# Designing an antibody Fv against a bacterial rhodanese domain-containing protein

The starting design is an antibody Fv with both chains gathered around one helical patch of the target, a bacterial rhodanese domain-containing protein. All structures and effects here come from computer prediction and may not match real binding.

Target: MIAKAKAAIKTVSAADVKAAIDNKEKAVILDVRDAGEYSAGHLPGAVNVSRGTLEFNIWSKVADQNAKIYVYCKTAGRSALATKTLNDLGYKNAVLMDAQFEDWIKANYPVER

Starting Fv: VH: EVQLQESGPSLVKPSQTLSLTCSVTGDAKKVPLVSWIRKFPGNKLEYMGYILRSGTTRYHPSLKSRISITRDTSKNQHYLQLSSVTTEDTATYYCANGRFGYWGEGTLVTVSA VL: DIVLTQSPATLSVTPGDSVSLSCRASQSVENELHWYQQKSHESPRLLIKYASQRVSGIPSRFSGSGSGTDFTLSINSVETEDFGMYFCQQLFSSPLTFGGGTKLEIK

Predicted structure:
């Protein structure tokens, strides 16, 4: 399922997302981890919708289906499944940050609480 | 516009499999997710699970061993199967879209010897 | 599972009265709560989505408020067609759950 999902979606690197944040790109940074993980630290400006209810809750957080969305999770595999679900729901500009959250930390990129 | 309609037998014997069809007519592209919900005698509503157009499913944990949701995208039909039914499965069964703005009329299924 | 407790179980009113129906969640559901009306022999009708957003075509006398654990559906000047059952539903955590309902009936 993960390999099939990654083949069907667009991906970017953690560095690409970092550059997008630094350049103040008009995009949504979507954290699909659980609320506890989000509260402990997340990418700057990220909004949280747990992967477990994404298909029901995304509309309240991202009403514009044409929005550019960078999707991340604890692992790239979980975020690939989430990104595929968003595409299936009509969020065609949702893209995967193909990196673990730990990779963001190792790169010494900023973290928000 | 979009219309959903449930169909199938109204009487099922205990230990048999309950099988229902949800037909989507009109602008079916607006229904990328079909949910099944049932209402028991006494007005208790239970969310049973869903299927995406992609075929991905998610089921209520209490039903996971007995439930199967499938679809035929060429017919815009979605199928509910619930195995090993008991009288406690007697309910009105509804299908709905993912945003819950469109519901079928409901079909009463009675499980009785 | 998140439990939604609706109160009162029954609310008896005269047409023209303004009323409030309560839905309390056992833990925060943020704003991920819908309200439904269901009349006898009909399917549920979505009234309010995401706690406060009235669905297109729903009369303006219906409004929703609240967040977290405490939610209210308000009906200003109840009309005769408003009598029936009202349910809340949370979409914050799987499994999705519904409240037990409030029956709005004529006094």
């Amino acid at each position: 399922m993960i390999a099939k999902a990654k083949a069907a979606i667009k991906t970017v690197s953690a560095a690409d997302v970092k550059a997008a944040i630094d350049n103040k790109e008009k995009a949504v940074i979507l954290d699909v981890r659980d609320a506890g993980e989000y509260s402990a630290g997340h990418l700057p400006g990220a909004v949280n919708v747990s992967r477990g209810t994404l298909e029901f809750n995304i509309w309240s957080k991202v009403a514009d289906q044409n929005a550019k969305i960078y999707v991340y999770c604890k692992t790239a595999g979980r975020s690939a499944l989430a990104t595929k679900t968003l595409n299936d729901l009509g969020y065609k500009n949702a893209v995967l940050m193909d990196a673990q959250f730990e990779d963001w930390i190792k790169a010494n990129y900023p973290v928000e609480r | 516009e979009v219309q959903l309609q449930e169909s199938g037998p109204s009487l099922v014997k205990p230990s048999q499999t309950l099988s229902l069809t949800c037909s989507v007519t009109g602008d079916a592209k607006k229904v990328p997710l079909v949910s099944w919900i049932r209402k028991f005698p006494g007005n208790k509503l239970e969310y049973m699970g869903y299927i995406l157009r992609s075929g991905t499913t998610r089921y209520h944990p209490s039903l996971k061993s007995r439930i199967s949701i499938t679809r035929d995208t060429s017919k815009n039909q979605h199928y509910l199967q619930l195995s090993s039914v008991t009288t406690e499965d007697t309910a009105t069964y509804y299908c709905a879209n993912g945003r819950f703005g469109y519901w079928g009329e409901g079909t009463l299924v009675t499980v009785s010897a | 599972d998140i439990v939604l407790t609706q109160s009162p179980a029954t609310l008896s009113v005269t047409p023209g009265d303004s009323v409030s129906l309560s839905c309390r969640a056992s833990q925060s559901v943020e704003n991920e709560l819908h309200w439904y009306q269901q009349k006898s022999h009909e399917s549920p009708r979505l009234l309010i989505k995401y706690a406060s957003q009235r669905v297109s075509g729903i009369p303006s006398r219906f409004s929703g408020s609240g967040s977290g654990t405490d939610f209210t559906l308000s009906i200003n000047s109840v009309e005769t067609e408003d009598f029936g059952m009202y349910f809340c539903q949370q979409l914050f955590s799987s499994p999705l759950t519904f409240g037990g309902g409030t029956k709005l009936e004529i006094k």

Numbering is sequential along each chain. Binder residues are labelled heavy or light, and all others belong to the target.

The target's Phe56 sits among heavy Tyr47, Tyr50 and Phe100 and light Leu91 and Leu96. Next door, Glu55 hydrogen bonds to heavy Tyr50 and forms a salt bridge with heavy Arg58. The light chain runs along Gly52, Thr53, Asn57, Ser60 and Lys61, while the heavy chain reaches Trp59 and Asp88. Each mutant is made from, and compared with, the best design so far.

## Heavy R58Y/R99M and light L91M

Heavy Arg58 pairs with Glu55 and hydrogen bonds to the Gly52 backbone, and heavy Arg99 lies against Trp59. Light Leu91 touches Phe56 and bonds to Asn57 through its backbone.

Together these changes are predicted to strongly disfavor binding. The model cannot place the mutant reliably, so there are no new contacts to read. Losing the salt bridge is a plausible cause, but the changes can't be separated.

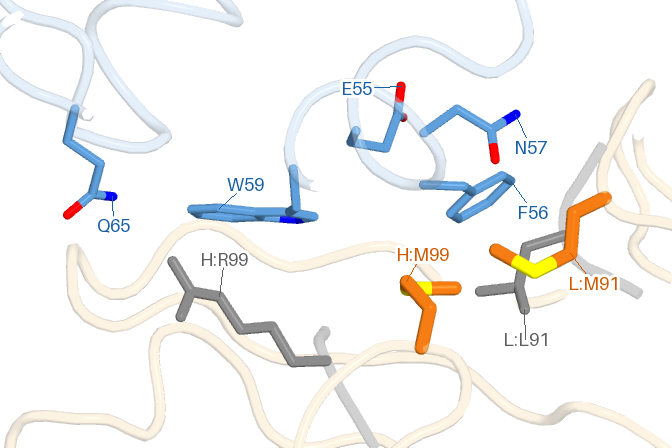
Light L91M and heavy R99M near Glu55, Phe56, Asn57 and Trp59, with old side chains gray, new ones orange and target residues blue. Throughout, dashed lines are the polar contacts of just the one model drawn; the text counts only contacts that most of the models share.

## Heavy F100L

Heavy Phe100, in CDR-H3, rests against Phe56. Leucine keeps the position hydrophobic but removes the ring.

F100L is computed to reduce affinity sharply, and no dependable pose emerges. A smaller, branched side chain probably can't replace the broad face that phenylalanine offers Phe56.

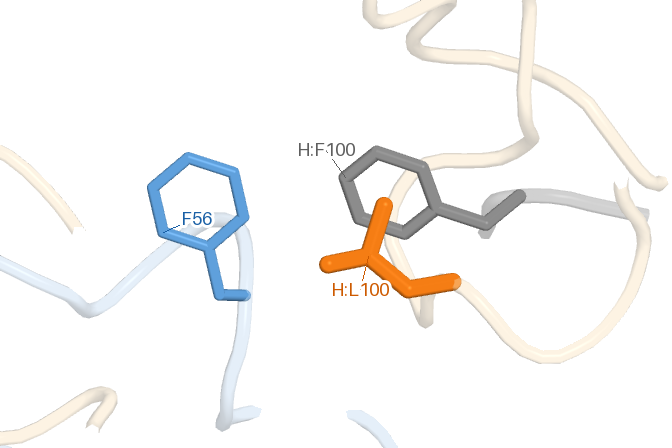
Heavy F100L beside the target's Phe56.

## Heavy F100M

The same Phe56 contact now goes to methionine, which is flexible and often sits well against aromatic rings.

Think of F100M as a large downgrade in predicted binding. The pose is again uncertain. Taken with leucine, this suggests the site needs the shape of a ring as well as hydrophobicity.

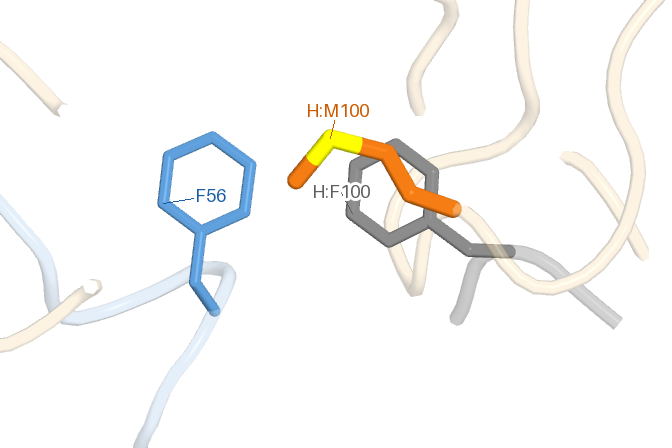
Heavy F100M beside the target's Phe56.

## Light S94N

Light Ser94, in CDR-L3, hydrogen bonds to the backbone of Gly52, in a target loop.

The call for S94N is that predicted binding is up, and the change is carried forward. Light Asn94 makes the same bond. Its longer amide may reach the backbone more comfortably, though the contacts alone don't explain the gain.

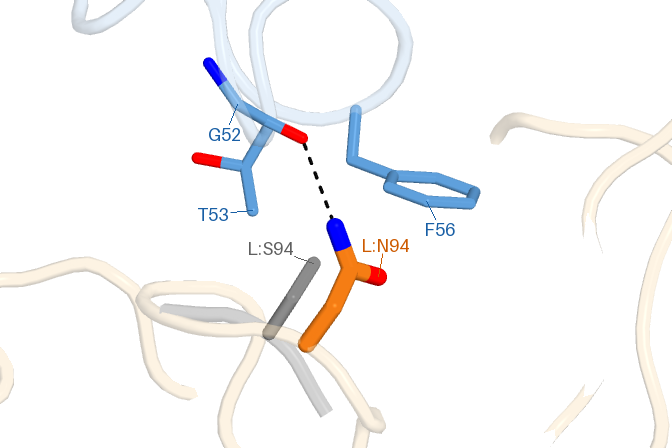
Light S94N near Gly52, Thr53 and Phe56.

## Heavy Y50F/S54N/F100Y

Heavy Tyr50 hydrogen bonds to Glu55 and leans on both Glu55 and Phe56. Heavy Ser54 bonds to Asp88, and heavy Phe100 touches Phe56.

Next to the best design so far, this mutant is expected to bind far worse. Its position on the target is unresolved. Y50F removes a hydroxyl suited to Glu55, while F100Y adds one in hydrophobic surroundings. Either could be costly, as could S54N.

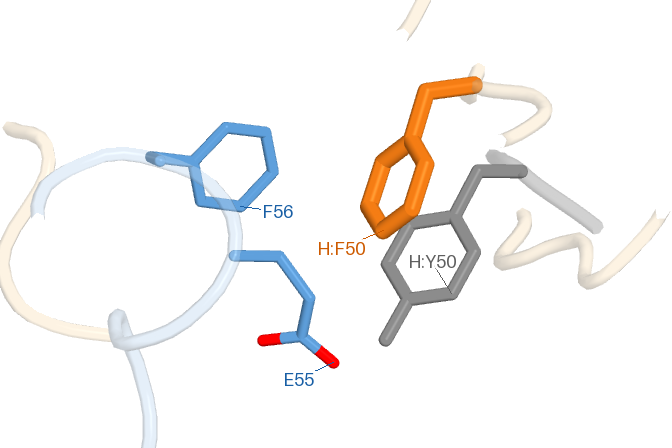
Heavy Y50F beside Glu55 and Phe56.

## Heavy P32A/R99Y and light E30R

In the best design so far, heavy Pro32 touches Leu89 and heavy Arg99 touches Trp59. Light Glu30, paired with Lys61 at the start, now only grazes Ala35.

Incorporating these changes is predicted to reduce affinity. Heavy Ala32 and Tyr99 keep the same partners, and light Arg30 hydrogen bonds to Asn48. Light Glu32 and Tyr50 gain bonds to Asn57, and light Lys49 meets Trp59, but the backbone bond from light Phe92 to Thr53 disappears. Extra contacts need not mean a better design, perhaps because they come with a shift in CDR-L3.

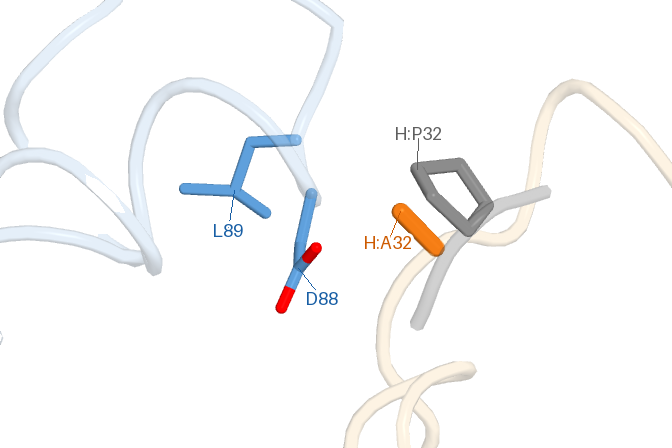
Heavy P32A near Asp88 and Leu89.

## Heavy F100L and light F92N/L96T

Heavy Phe100 and light Leu96 both touch Phe56, and the backbone of light Phe92 bonds to Thr53.

The model has this combination heavily disfavoring binding, with no trustworthy pose. F100L was already damaging alone, so we learn little about the light changes, although threonine would presumably cover Phe56 less well than leucine.

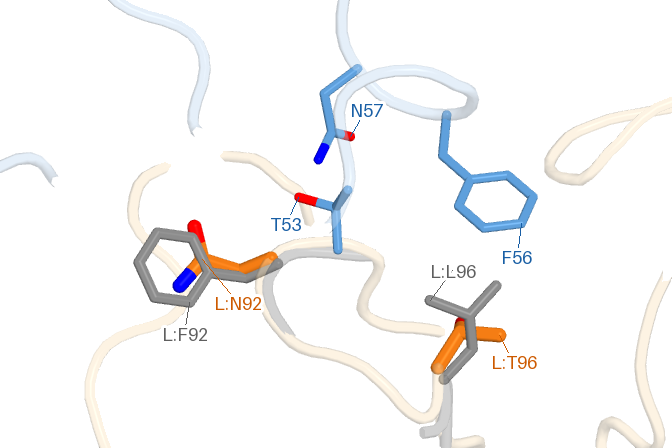
Light F92N and L96T near Thr53, Phe56 and Asn57, with the mutant overlaid on the earlier design's pose.

## Light L91T

Light Leu91 puts its side chain against Phe56 and its backbone within bonding reach of Asn57.

L91T is a strongly affinity-reducing change in the prediction, and the complex no longer settles into a clear arrangement. Threonine could in principle keep the backbone bond, so the likelier problem is a shorter, more polar side chain beside Phe56.

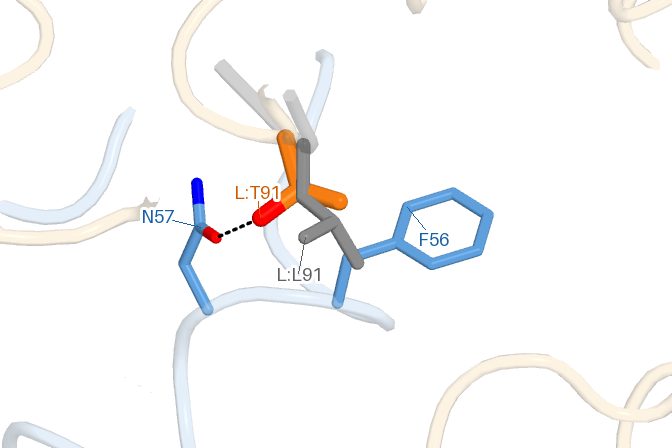
Light L91T beside Phe56 and Asn57.

## Heavy R99S

Heavy Arg99 lies against Trp59, a large ring suited to a long side chain.

Count R99S as a predicted downgrade. Heavy Ser99 still touches Trp59, and heavy Pro32, Leu33 and Ser54 pick up packing with Trp59, Leu89 and Asp88 respectively. However, light Glu32 leaves Asn57 and light Phe92 loses its bond to Thr53. The short serine may let the Fv tip toward its heavy side at the light chain's expense.

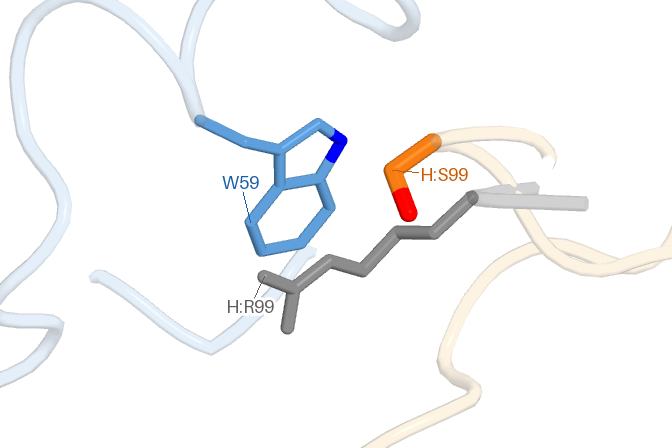
Heavy R99S beside the target's Trp59.

## Light E32R

Light Glu32, in CDR-L1, rests on Asn57, without the Ser60 hydrogen bond it had at the start.

For E32R, computed binding goes up, and the change joins S94N in the best design so far. Light Arg32 keeps the Asn57 contact and hydrogen bonds to Ser60, and light Tyr50 now packs against Asn57 too. Arginine's reach probably lets it span both target residues, and it may also avoid repulsion from nearby Lys61's acidic neighbors less than it benefits from that fit; the role of charge is unclear.

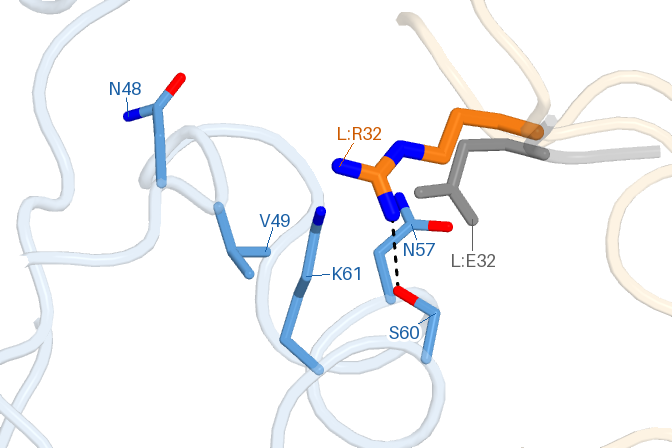
Light E32R near Asn48, Val49, Asn57, Ser60 and Lys61.

## Heavy S54Q/G98M and light R32S

Heavy Ser54 bonds to Asp88, heavy Gly98 only brushes Phe56, and light Arg32 spans Asn57 and Ser60.

This mutant is modelled as binding much less well than the best design so far. Heavy Met98 reaches Phe56, but heavy Gln54 hardly meets Asp88. Light Ser32 bonds to Asn57 without reaching Ser60, and light Tyr50 loses its Asn57 packing. The lost polar contacts or crowding by methionine could each contribute.

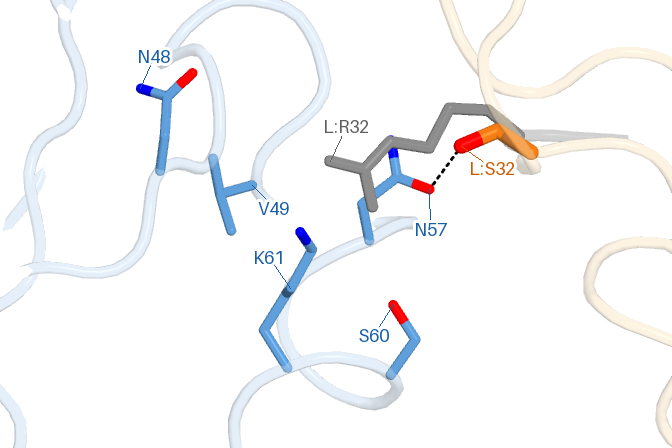
Light R32S near Asn48, Val49, Asn57, Ser60 and Lys61.

## Light N94D

Light Asn94 hydrogen bonds to the Gly52 backbone. Aspartate has nearly the same shape but carries a negative charge.

Introducing N94D is expected to cut affinity substantially. Light Asp94 only skims Gly52 and Thr53. Unlike serine or asparagine, it cannot donate a hydrogen bond to a backbone carbonyl, and its charge may sit badly near Glu55.

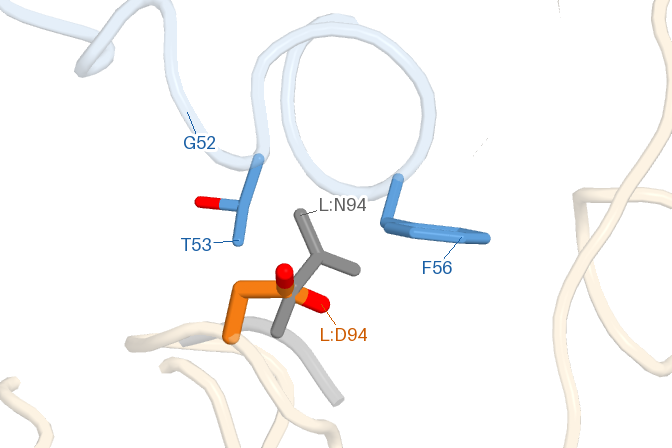
Light N94D near Gly52, Thr53 and Phe56.

## Light L96Y

Light Leu96 is part of the hydrophobic lining around Phe56.

L96Y is predicted to disfavor binding by a wide margin. Light Tyr96 still touches Phe56, as heavy Leu33 now does, but the bonds from light Phe92 to Thr53 and light Asn94 to Gly52 are gone. The larger ring probably pushes CDR-L3 away from that target loop.

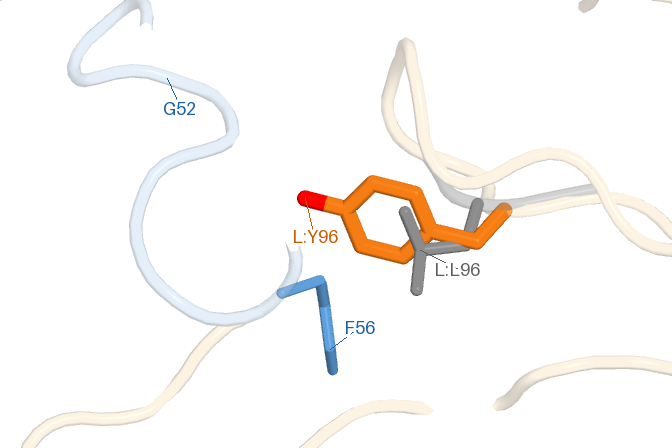
Light L96Y near Gly52 and Phe56.

## Heavy P32Y/R99Q and light N94Y

Heavy Pro32 touches Leu89, heavy Arg99 lies on Trp59, and light Asn94 bonds to the Gly52 backbone.

The prediction rates this set as affinity-enhancing, and all three changes are kept. Heavy Tyr32 covers Leu89 and Gly90, heavy Gln99 stays on Trp59, and light Tyr94 trades the Gly52 bond for packing against Phe56. Heavy Leu52 and Ser54 also close up against Asp88. Broader packing is a reasonable explanation, but no single change can take the credit.

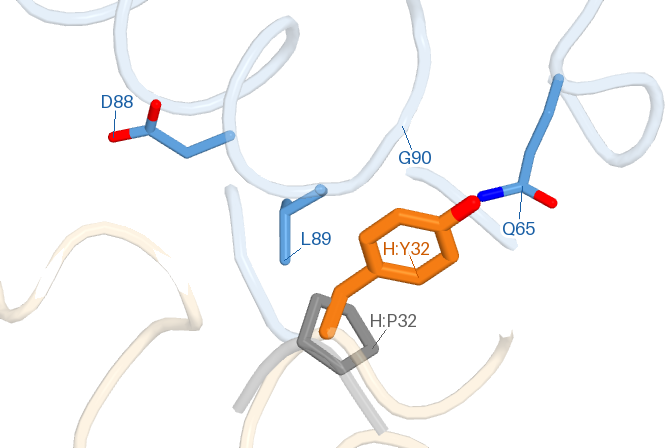
Heavy P32Y near Gln65, Asp88, Leu89 and Gly90.

## Heavy S54I

Heavy Ser54, in CDR-H2, both hydrogen bonds to Asp88 and packs against it.

Read S54I as a downgrade in modelled binding. Heavy Ile54 touches Asp88 but cannot bond to it with its side chain, and heavy Leu52 loses its own contact there. A small hydroxyl seems to suit this carboxylate better than a bulky hydrocarbon.

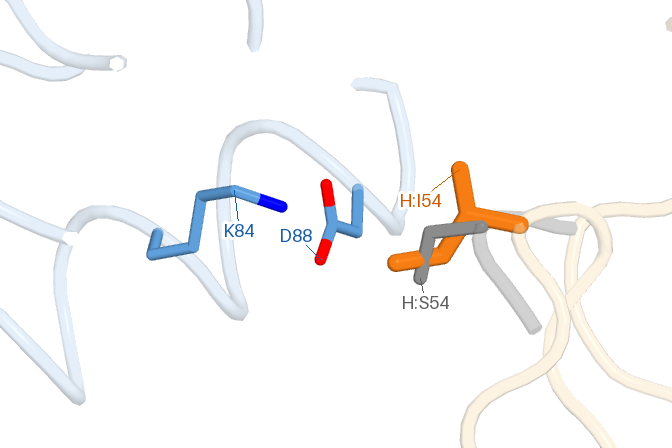
Heavy S54I near Lys84 and Asp88.

## Heavy R58H and light R32F/Y50S

Heavy Arg58 holds Glu55 and the Gly52 backbone. Light Arg32 and Tyr50 both engage Asn57 and Ser60, and light Tyr50 also bonds to the Phe56 backbone.

Here the call is that predicted binding is far down. Heavy His58 makes no consistent contact, light Phe32 keeps only Asn57, and light Ser50 scarcely reaches Ser60. Light Tyr94 gains Thr53 packing and a bond to Glu55, and heavy Leu33 meets Phe56. These apparently can't offset the lost salt bridge and hydrogen bonds, though the blame can't be divided.

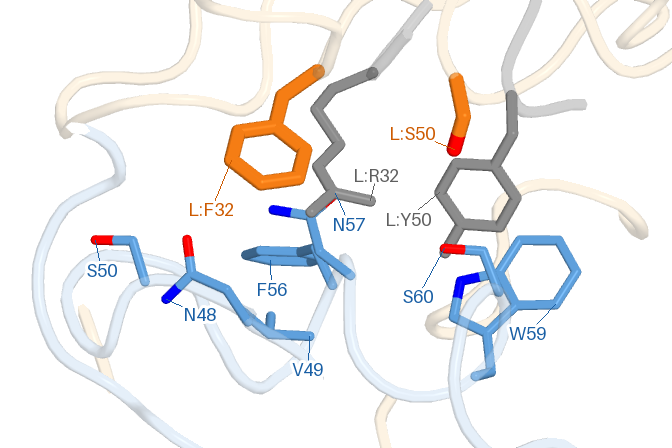
Light Y50S and R32F near target residues including Phe56, Asn57, Trp59 and Ser60.

## The resulting design

The best design overall carries heavy P32Y/R99Q and light E32R/S94Y, the last reached by way of asparagine. It is predicted to bind far better than the start, and its modelled interface is confident.

Final Fv: VH: EVQLQESGPSLVKPSQTLSLTCSVTGDAKKVYLVSWIRKFPGNKLEYMGYILRSGTTRYHPSLKSRISITRDTSKNQHYLQLSSVTTEDTATYYCANGQFGYWGEGTLVTVSA VL: DIVLTQSPATLSVTPGDSVSLSCRASQSVENRLHWYQQKSHESPRLLIKYASQRVSGIPSRFSGSGSGTDFTLSINSVETEDFGMYFCQQLFSYPLTFGGGTKLEIK

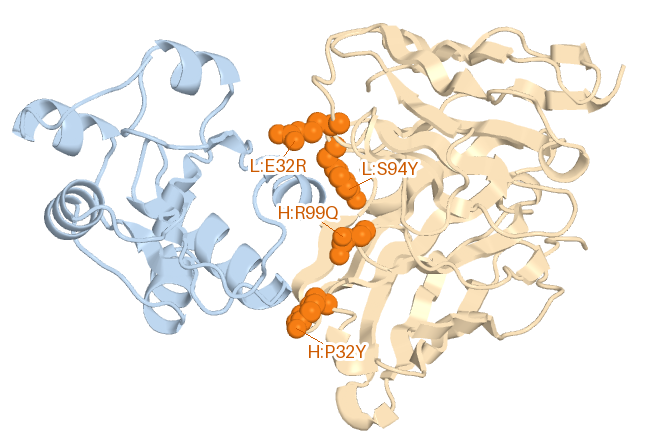
The final complex, with the target pale blue, the binder pale orange and side chains that differ from the start as orange spheres.

## What this target wants from a binder

The predictions favor a close-fitting hydrophobic pocket for Phe56, with phenylalanine at heavy 100 and leucine at light 91 and 96, alongside heavy Tyr47 and Tyr50. They disfavor dropping the ring at heavy 100, a small polar residue at light 91 and a bulky ring at light 96.

Around that pocket, they favor polar partners with the right reach: arginine at light 32 for Asn57 and Ser60, serine rather than isoleucine at heavy 54 for Asp88, and a CDR-L3 backbone that stays bonded to Thr53. Heavy Tyr50 and Arg58 at Glu55, and light Tyr50 at the Phe56 backbone, also look worth keeping, though they were only changed in combinations.

Light 94 does best with a neutral residue, either asparagine bonding to Gly52 or tyrosine packing on Phe56, so avoid aspartate. At heavy 99, favor a longer side chain than serine against Trp59. Glutamine there and tyrosine at heavy 32, over Leu89 and Gly90, are supported only as a set with light Tyr94.